# Mutating a minibinder against a PIN domain-containing protein

The target was a PIN domain-containing protein from Sphaerotilaceae.

Target sequence: MSDTASTATPLYFDNAAGSTRLVVLDTQVVMDWLVFGEATLLPLIEAVESRRLHWIATKAMEAELLHVIGRGVAASYAPDAARVQEAFALHCRFIGDPVLGMARPRCSDPDDQKFIDLALACAAVQPTWLISRDRAVLKVARRAGKLGLPILSPATWIKLHAAPA

Starting binder: GERVRLSEEEMAEIDALVGEFKRRLRAAGGSPEAAELRRIHQLLSNLFRAAYRDSRVADEADLEEALRAVREWYSR

Backbone model:
Amino acid sequence: MSDTASTATPLYFDNAAGSTRLVVLDTQVVMDWLVFGEATLLPLIEAVESRRLHWIATKAMEAELLHVIGRGVAASYAPDAARVQEAFALHCRFIGDPVLGMARPRCSDPDDQKFIDLALACAAVQPTWLISRDRAVLKVARRAGKLGLPILSPATWIKLHAAPA
Amino acid sequence: GERVRLSEEEMAEIDALVGEFKRRLRAAGGSPEAAELRRIHQLLSNLFRAAYRDSRVADEADLEEALRAVREWYSR
Repeated sequence: MSDTASTATPLYFDNAAGSTRLVVLDTQVVMDWLVFGEATLLPLIEAVESRRLHWIATKAMEAELLHVIGRGVAASYAPDAARVQEAFALHCRFIGDPVLGMARPRCSDPDDQKFIDLALACAAVQPTWLISRDRAVLKVARRAGKLGLPILSPATWIKLHAAPA
Repeated sequence: GERVRLSEEEMAEIDALVGEFKRRLRAAGGSPEAAELRRIHQLLSNLFRAAYRDSRVADEADLEEALRAVREWYSR
């Protein structure tokens, strides 16, 4: 049954005690998880897989990752496109591209701007983190924080937030 | 430390070296060469992953250390 009023992807809202945080992961963090097998990410990954963090992305972000590995990036690590697709299907909630009508912090790497934009849109309605190791993204953290979006490295998030509630 | 931006071609070459030294390490088994092959593989893998995370920007000293280890290996 089609709903003529709905064209927007709703944000995930969960009022249950002990959950409710959204997380946006840049491509490099997802590569560390699903391609490089970075063991130091395990507490973050466990939080995503257990839904203590609700991983948010756009379909375009999944498509970008599949394109990157499909053209041979990190071939020596034998990336598995089916595993990537399965992880998104099991653990990610897809939402639509954010509307860009506001002043926003600009990242010097334009390929990463989409993660900042999505995370800011999510942070406007629900507690949200953006997790990245990319220096260009982390340089935006002070400005993004003033807009209600904490940007953290995986190591910083793990140090500050990984302990069970 | 000085930084260098690597081209896509340079990233692919490092990726190929990661694969090459991974294969050599597996073939070495418990031989005396395994310790140095493990070190070289680790230097190359750390370099590739760090550059990948930072939009192909690498620490120049890390790049030189990895490449020097490779050159020394082939000089044996």

Every structure and binding effect described here was computed rather than measured.

## The second helix and the following loop

Round 1 made R53D in the starting binder, the first template. R53, on the second helix, had formed salt bridges with target D32 and E38 and lain against Q28 and R133. Predicted affinity fell, and the mutation was dropped. The variant could not be placed reliably, probably because aspartate brought a negative charge toward the target's carboxylates.

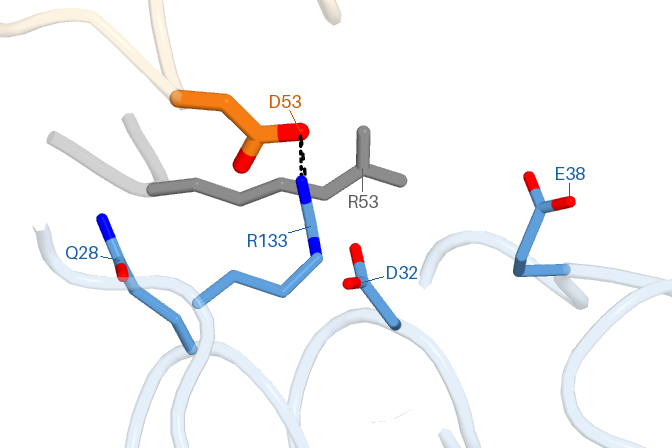
R53D near target Q28, D32, E38 and R133, with the old side chain gray, the new one orange and target residues blue. Here and below, any dashes link polar atoms that lie close in one sampled model; the text goes by what most predictions agree on, which may be fewer bonds.

Round 2 tried R38K/S55H. Helical R38 had no lasting target contact, while loop residue S55 hydrogen-bonded to target D109 and D134. Predicted affinity was essentially unchanged, so the template stayed. H55 kept those bonds and added target D112, but binder E8 lost its salt bridge to target R71, possibly offsetting the gain.

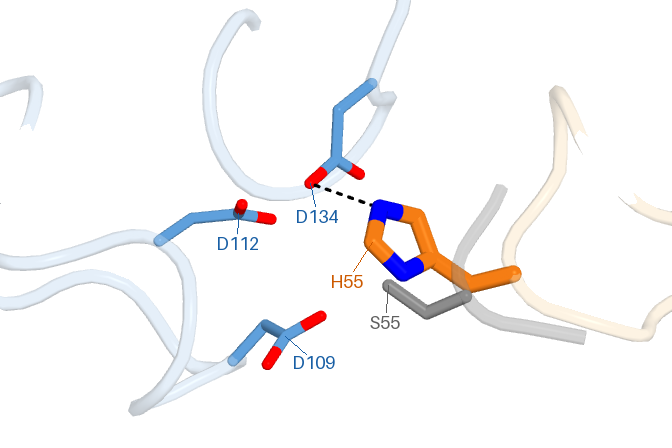
S55H beside target D109, D112 and D134.

Round 3 introduced R49K on the second helix, where arginine had rested against target F36 and Y77 and paired with E38. The modelled interface improved, and this became the template. Lysine retained those interactions and also lay against E38, suggesting that the smaller cation fitted better. Binder S45 gained a backbone hydrogen bond with target Y77 and binder D54 met target R135, although E8 again lost its salt bridge.

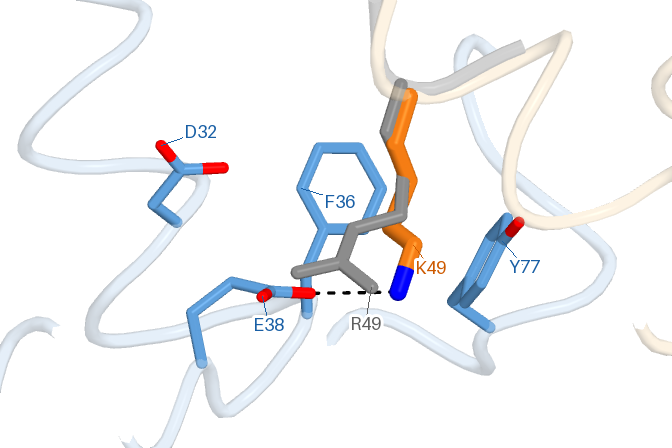
R49K among target D32, F36, E38 and Y77.

Round 4 combined S45D/Y52F on the same helix. S45 had hydrogen-bonded to target Y77, and Y52 had touched target Q28, M31, F36 and V73. Predicted affinity rose sharply, and both mutations were kept. D45 still bonded to Y77, without the backbone bond, and F52 held all its neighbours except V73. Aspartate may have been a better hydrogen-bond acceptor, or phenylalanine may have avoided burying a hydroxyl; neither was tested alone.

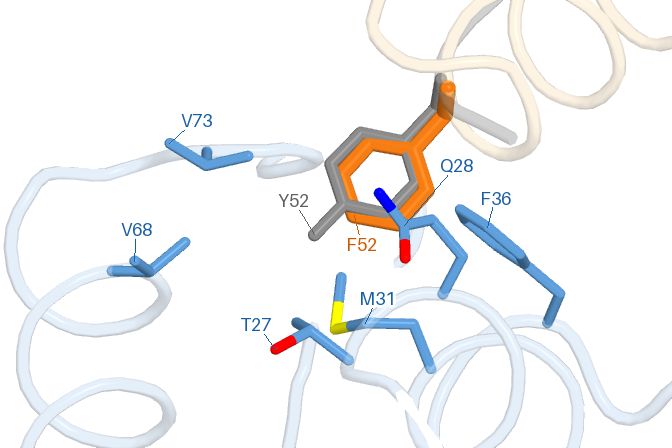
Y52F with target Q28, M31, F36 and V73.

## The helix face against target F36 and Y77

Round 5 made the reversion K49R. Lysine had contacted target F36 and Y77 and formed a salt bridge with E38. The modelled interface deteriorated, so K49 stayed. Arginine made the same contacts, leaving the preference unexplained, though it agreed with round 3.

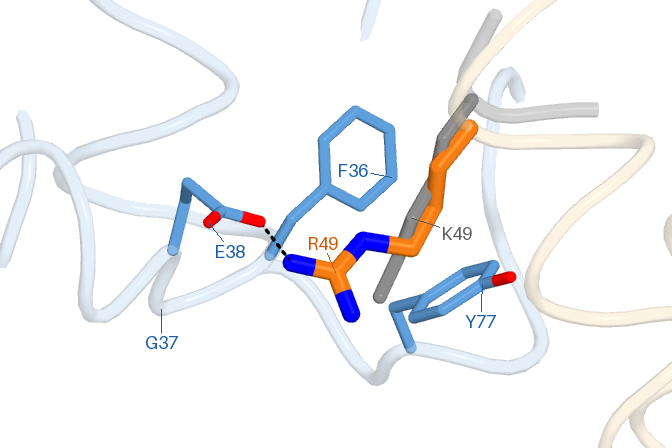
K49R next to target F36, E38 and Y77.

In round 6, F48L replaced a second-helix ring that had nestled against target F36, A74 and Y77. A steep fall in predicted affinity followed, and the template kept F48. No dependable binding arrangement emerged. Leucine, though hydrophobic, probably lacked the broad, flat surface suited to these aromatic neighbours.

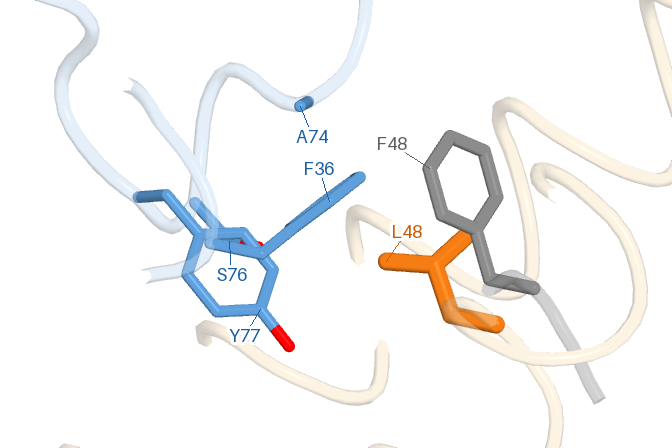
F48L with target F36, A74, S76 and Y77.

Round 7 paired K49R/S55N. K49 had engaged target F36, Y77 and E38, and S55 by then hydrogen-bonded to target D109, D112 and D134. Predicted affinity fell, and neither mutation was retained. R49 added a bond to the F36 backbone, but N55 held only D109, and binder D54 lost a bond to the backbone of target R135. Since arginine alone had already been unfavorable, the cost of N55 remained uncertain.

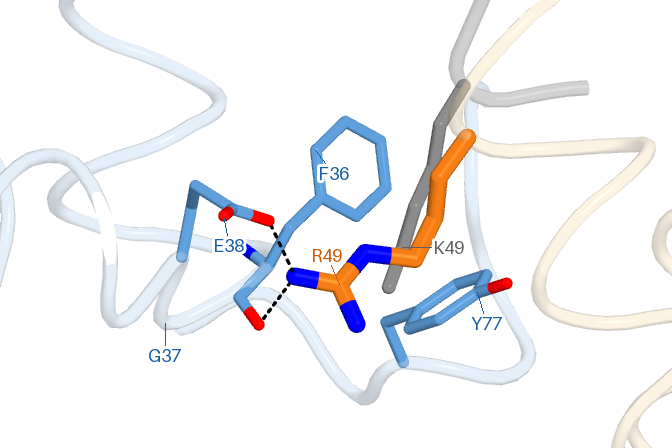
K49R alongside target F36, G37, E38 and Y77.

Round 8 tested K49Y, replacing the lysine that lay along target F36 and Y77 and paired with E38. The modelled interface deteriorated badly, and the variant was discarded. Its position on the target was uncertain. A rigid, neutral ring could not keep the salt bridge and may have crowded the site.

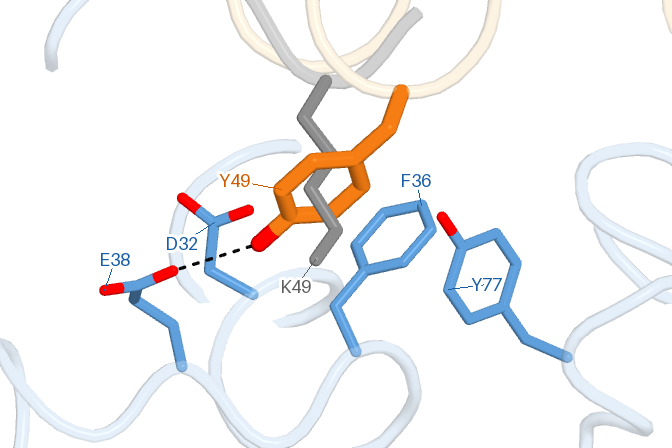
K49Y near target D32, F36, E38 and Y77.

Round 9 made F52T, where phenylalanine had covered target Q28, M31 and F36. Predicted affinity fell far below that of the template, which was retained. Threonine reached M31 and F36 but not Q28. The short, polar side chain likely left much of this patch uncovered.

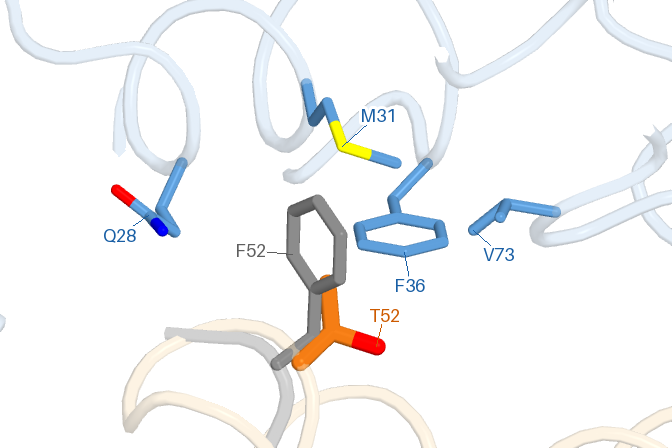
F52T facing target Q28, M31, F36 and V73.

Round 10 tried R3L/K49L. R3, on the binder's first strand, had touched target R135 despite their like charges, and K49 had met target F36, Y77 and E38. There was a large fall in predicted affinity, and both mutations were dropped. L3 only grazed R135, while L49 kept the aromatic contacts without the salt bridge. Any relief from repulsion was apparently outweighed, though either mutation could have been responsible.

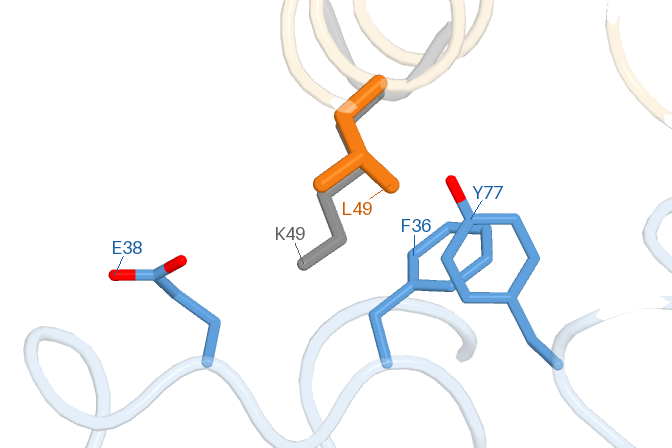
K49L beside target F36, E38 and Y77.

Round 11 introduced Q42E/F48Y on the second helix. Q42 had no persistent partner on the target, and F48 sat against target F36, A74 and Y77. Predicted affinity rose, and the pair entered the template. Y48 preserved the ring contacts and added a hydrogen bond to the A74 backbone. That bond was the likelier cause, since E42 also lacked a partner, but a longer-range charge effect could not be excluded.

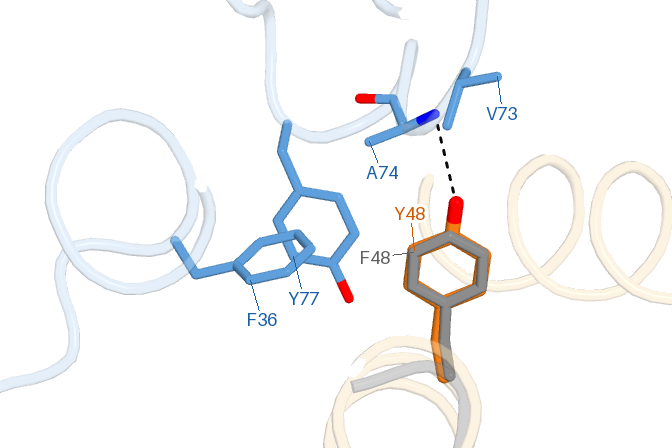
F48Y with target F36, V73, A74 and Y77.

Round 12 made Y48K/K49V. Both old residues had touched target F36 and Y77, and Y48 also bonded to target A74; in this template K49 showed no salt bridge. The modelled interface deteriorated severely, and the template stood. No reliable complex was obtained. Losing the ring plausibly mattered, as in round 6, and valine's poor helix propensity may have added to the damage.

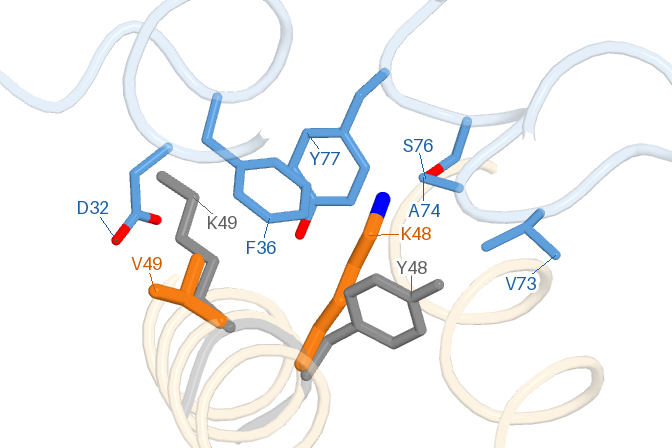
Y48K/K49V laid onto the earlier design's pose, near target F36, A74 and Y77.

Round 13 tested D45I/K49F. D45 had hydrogen-bonded to target Y77, and K49 had leaned on that ring and target F36. Predicted affinity fell steeply, and the pair was rejected. The binder's placement became doubtful. Isoleucine's side chain could not hydrogen-bond, and phenylalanine may have fitted position 49 as poorly as tyrosine, but their effects were not separated.

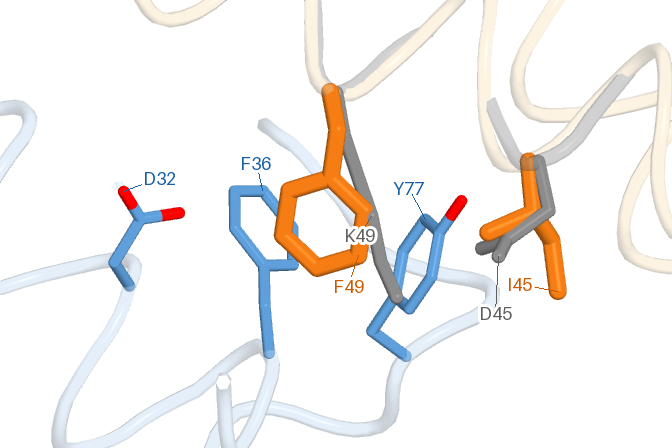
D45I/K49F laid onto the earlier design's pose, with target D32, F36 and Y77.

## The helix end and loop near target R135

Round 14 combined F52V/D54E. F52 had contacted target Q28, M31 and F36. Loop residue D54, near the like-charged target D134, had formed a salt bridge with target R135 and bonded to its backbone. The modelled interface deteriorated, so neither mutation was carried forward. V52 lost Q28, and E54 kept the salt bridge but not the backbone bond. Binder V18 and S55 lost contacts with target S76 and D134, respectively, although K49 regained target E38. Reduced coverage at position 52 probably contributed, as with threonine.

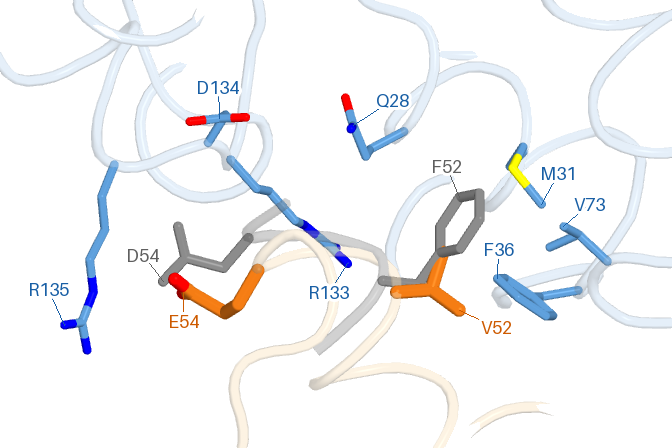
F52V/D54E among target Q28, M31, F36, D134 and R135.

Round 15 changed the loop with D54P/S55D. D54 had held target R135, and S55 had bonded to target D109 and D134. Predicted affinity fell heavily, and the old loop stayed. P54 lay against target Q28, D109 and D134, while D55 took over the salt bridge to R135. Binder F52 gained target V73 and R133, but binder R53 lost its salt bridges to target D32 and E38 and approached R135. Proline's rigidity or the relocated charge may have shifted this end of the binder.

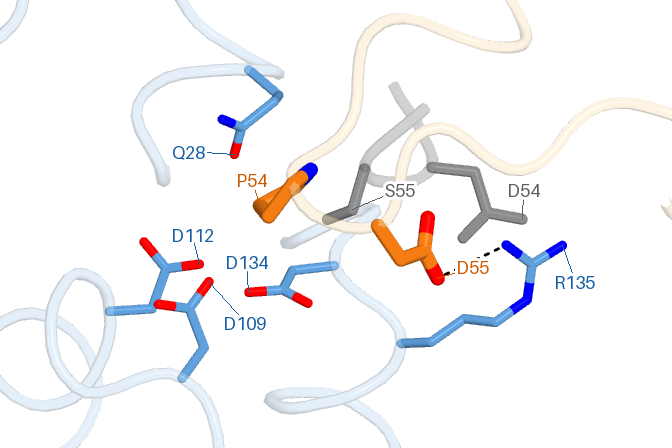
D54P/S55D near target Q28, D109, D134 and R135, with the old binder laid onto the new pose.

## The first helix

Round 16 made D15F. This first-helix aspartate had hydrogen-bonded to the backbone of target A74, A75 and S76 and to the S76 side chain. The modelled interface deteriorated greatly, and D15 was kept. The variant found no trustworthy placement. The carboxylate had probably capped exposed amides at the start of a short target helix, which a nonpolar ring could not do.

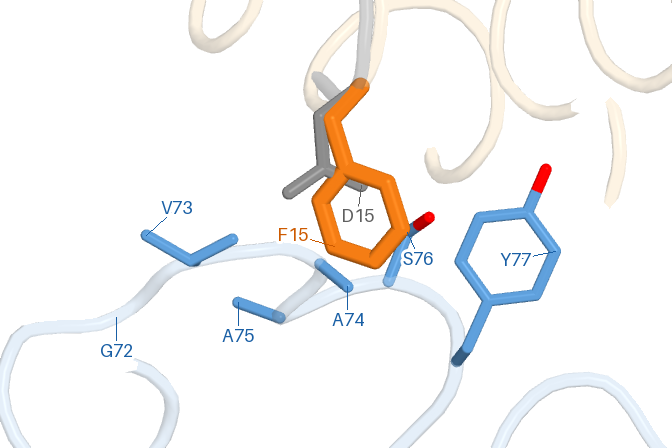
D15F laid onto the earlier design's pose, beside target A74, A75 and S76.

## The whole interface

The best design was the template from round 11, carrying Q42E/S45D/F48Y/R49K/Y52F. Its interface was modelled with confidence, and its predicted affinity was far above that of the starting binder.

Final sequence: GERVRLSEEEMAEIDALVGEFKRRLRAAGGSPEAAELRRIHELLDNLYKAAFRDSRVADEADLEEALRAVREWYSR

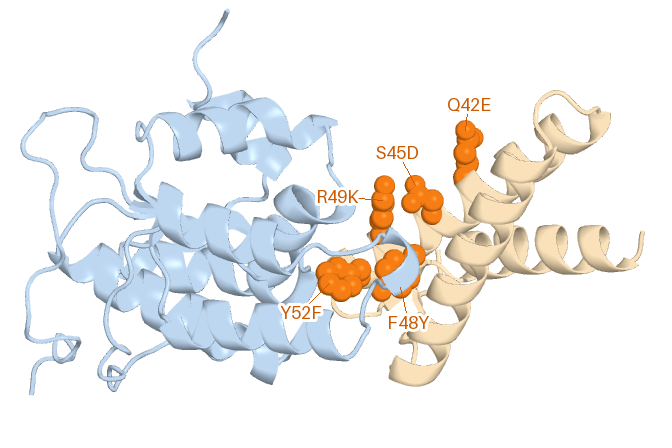
The final complex, with the target pale blue, the binder pale orange and side chains that differ from the start as orange spheres.

The predictions favored aromatic binder residues around target F36: tyrosine at 48, able to bond to the target A74 backbone, and phenylalanine at 52, spanning target Q28 and M31. Position 49 did best with lysine, even though its salt bridge came and went. Polar anchors flanked this core: binder D15 against the target A74–S76 backbone, D45 toward target Y77, and R53 toward target D32 and E38. The gains from D45 and F52 were seen only together, as were those from E42 and Y48. In the loop, no tested variant surpassed D54 facing target R135 with a neutral hydrogen-bond donor at 55 facing target D109 and D134.

The predictions argued against smaller, nonaromatic residues at binder positions 48 and 52, aromatic or aliphatic replacements at 49, an acid at 53, a nonpolar ring at 15, and loop changes that drew R53 away from its acidic partners.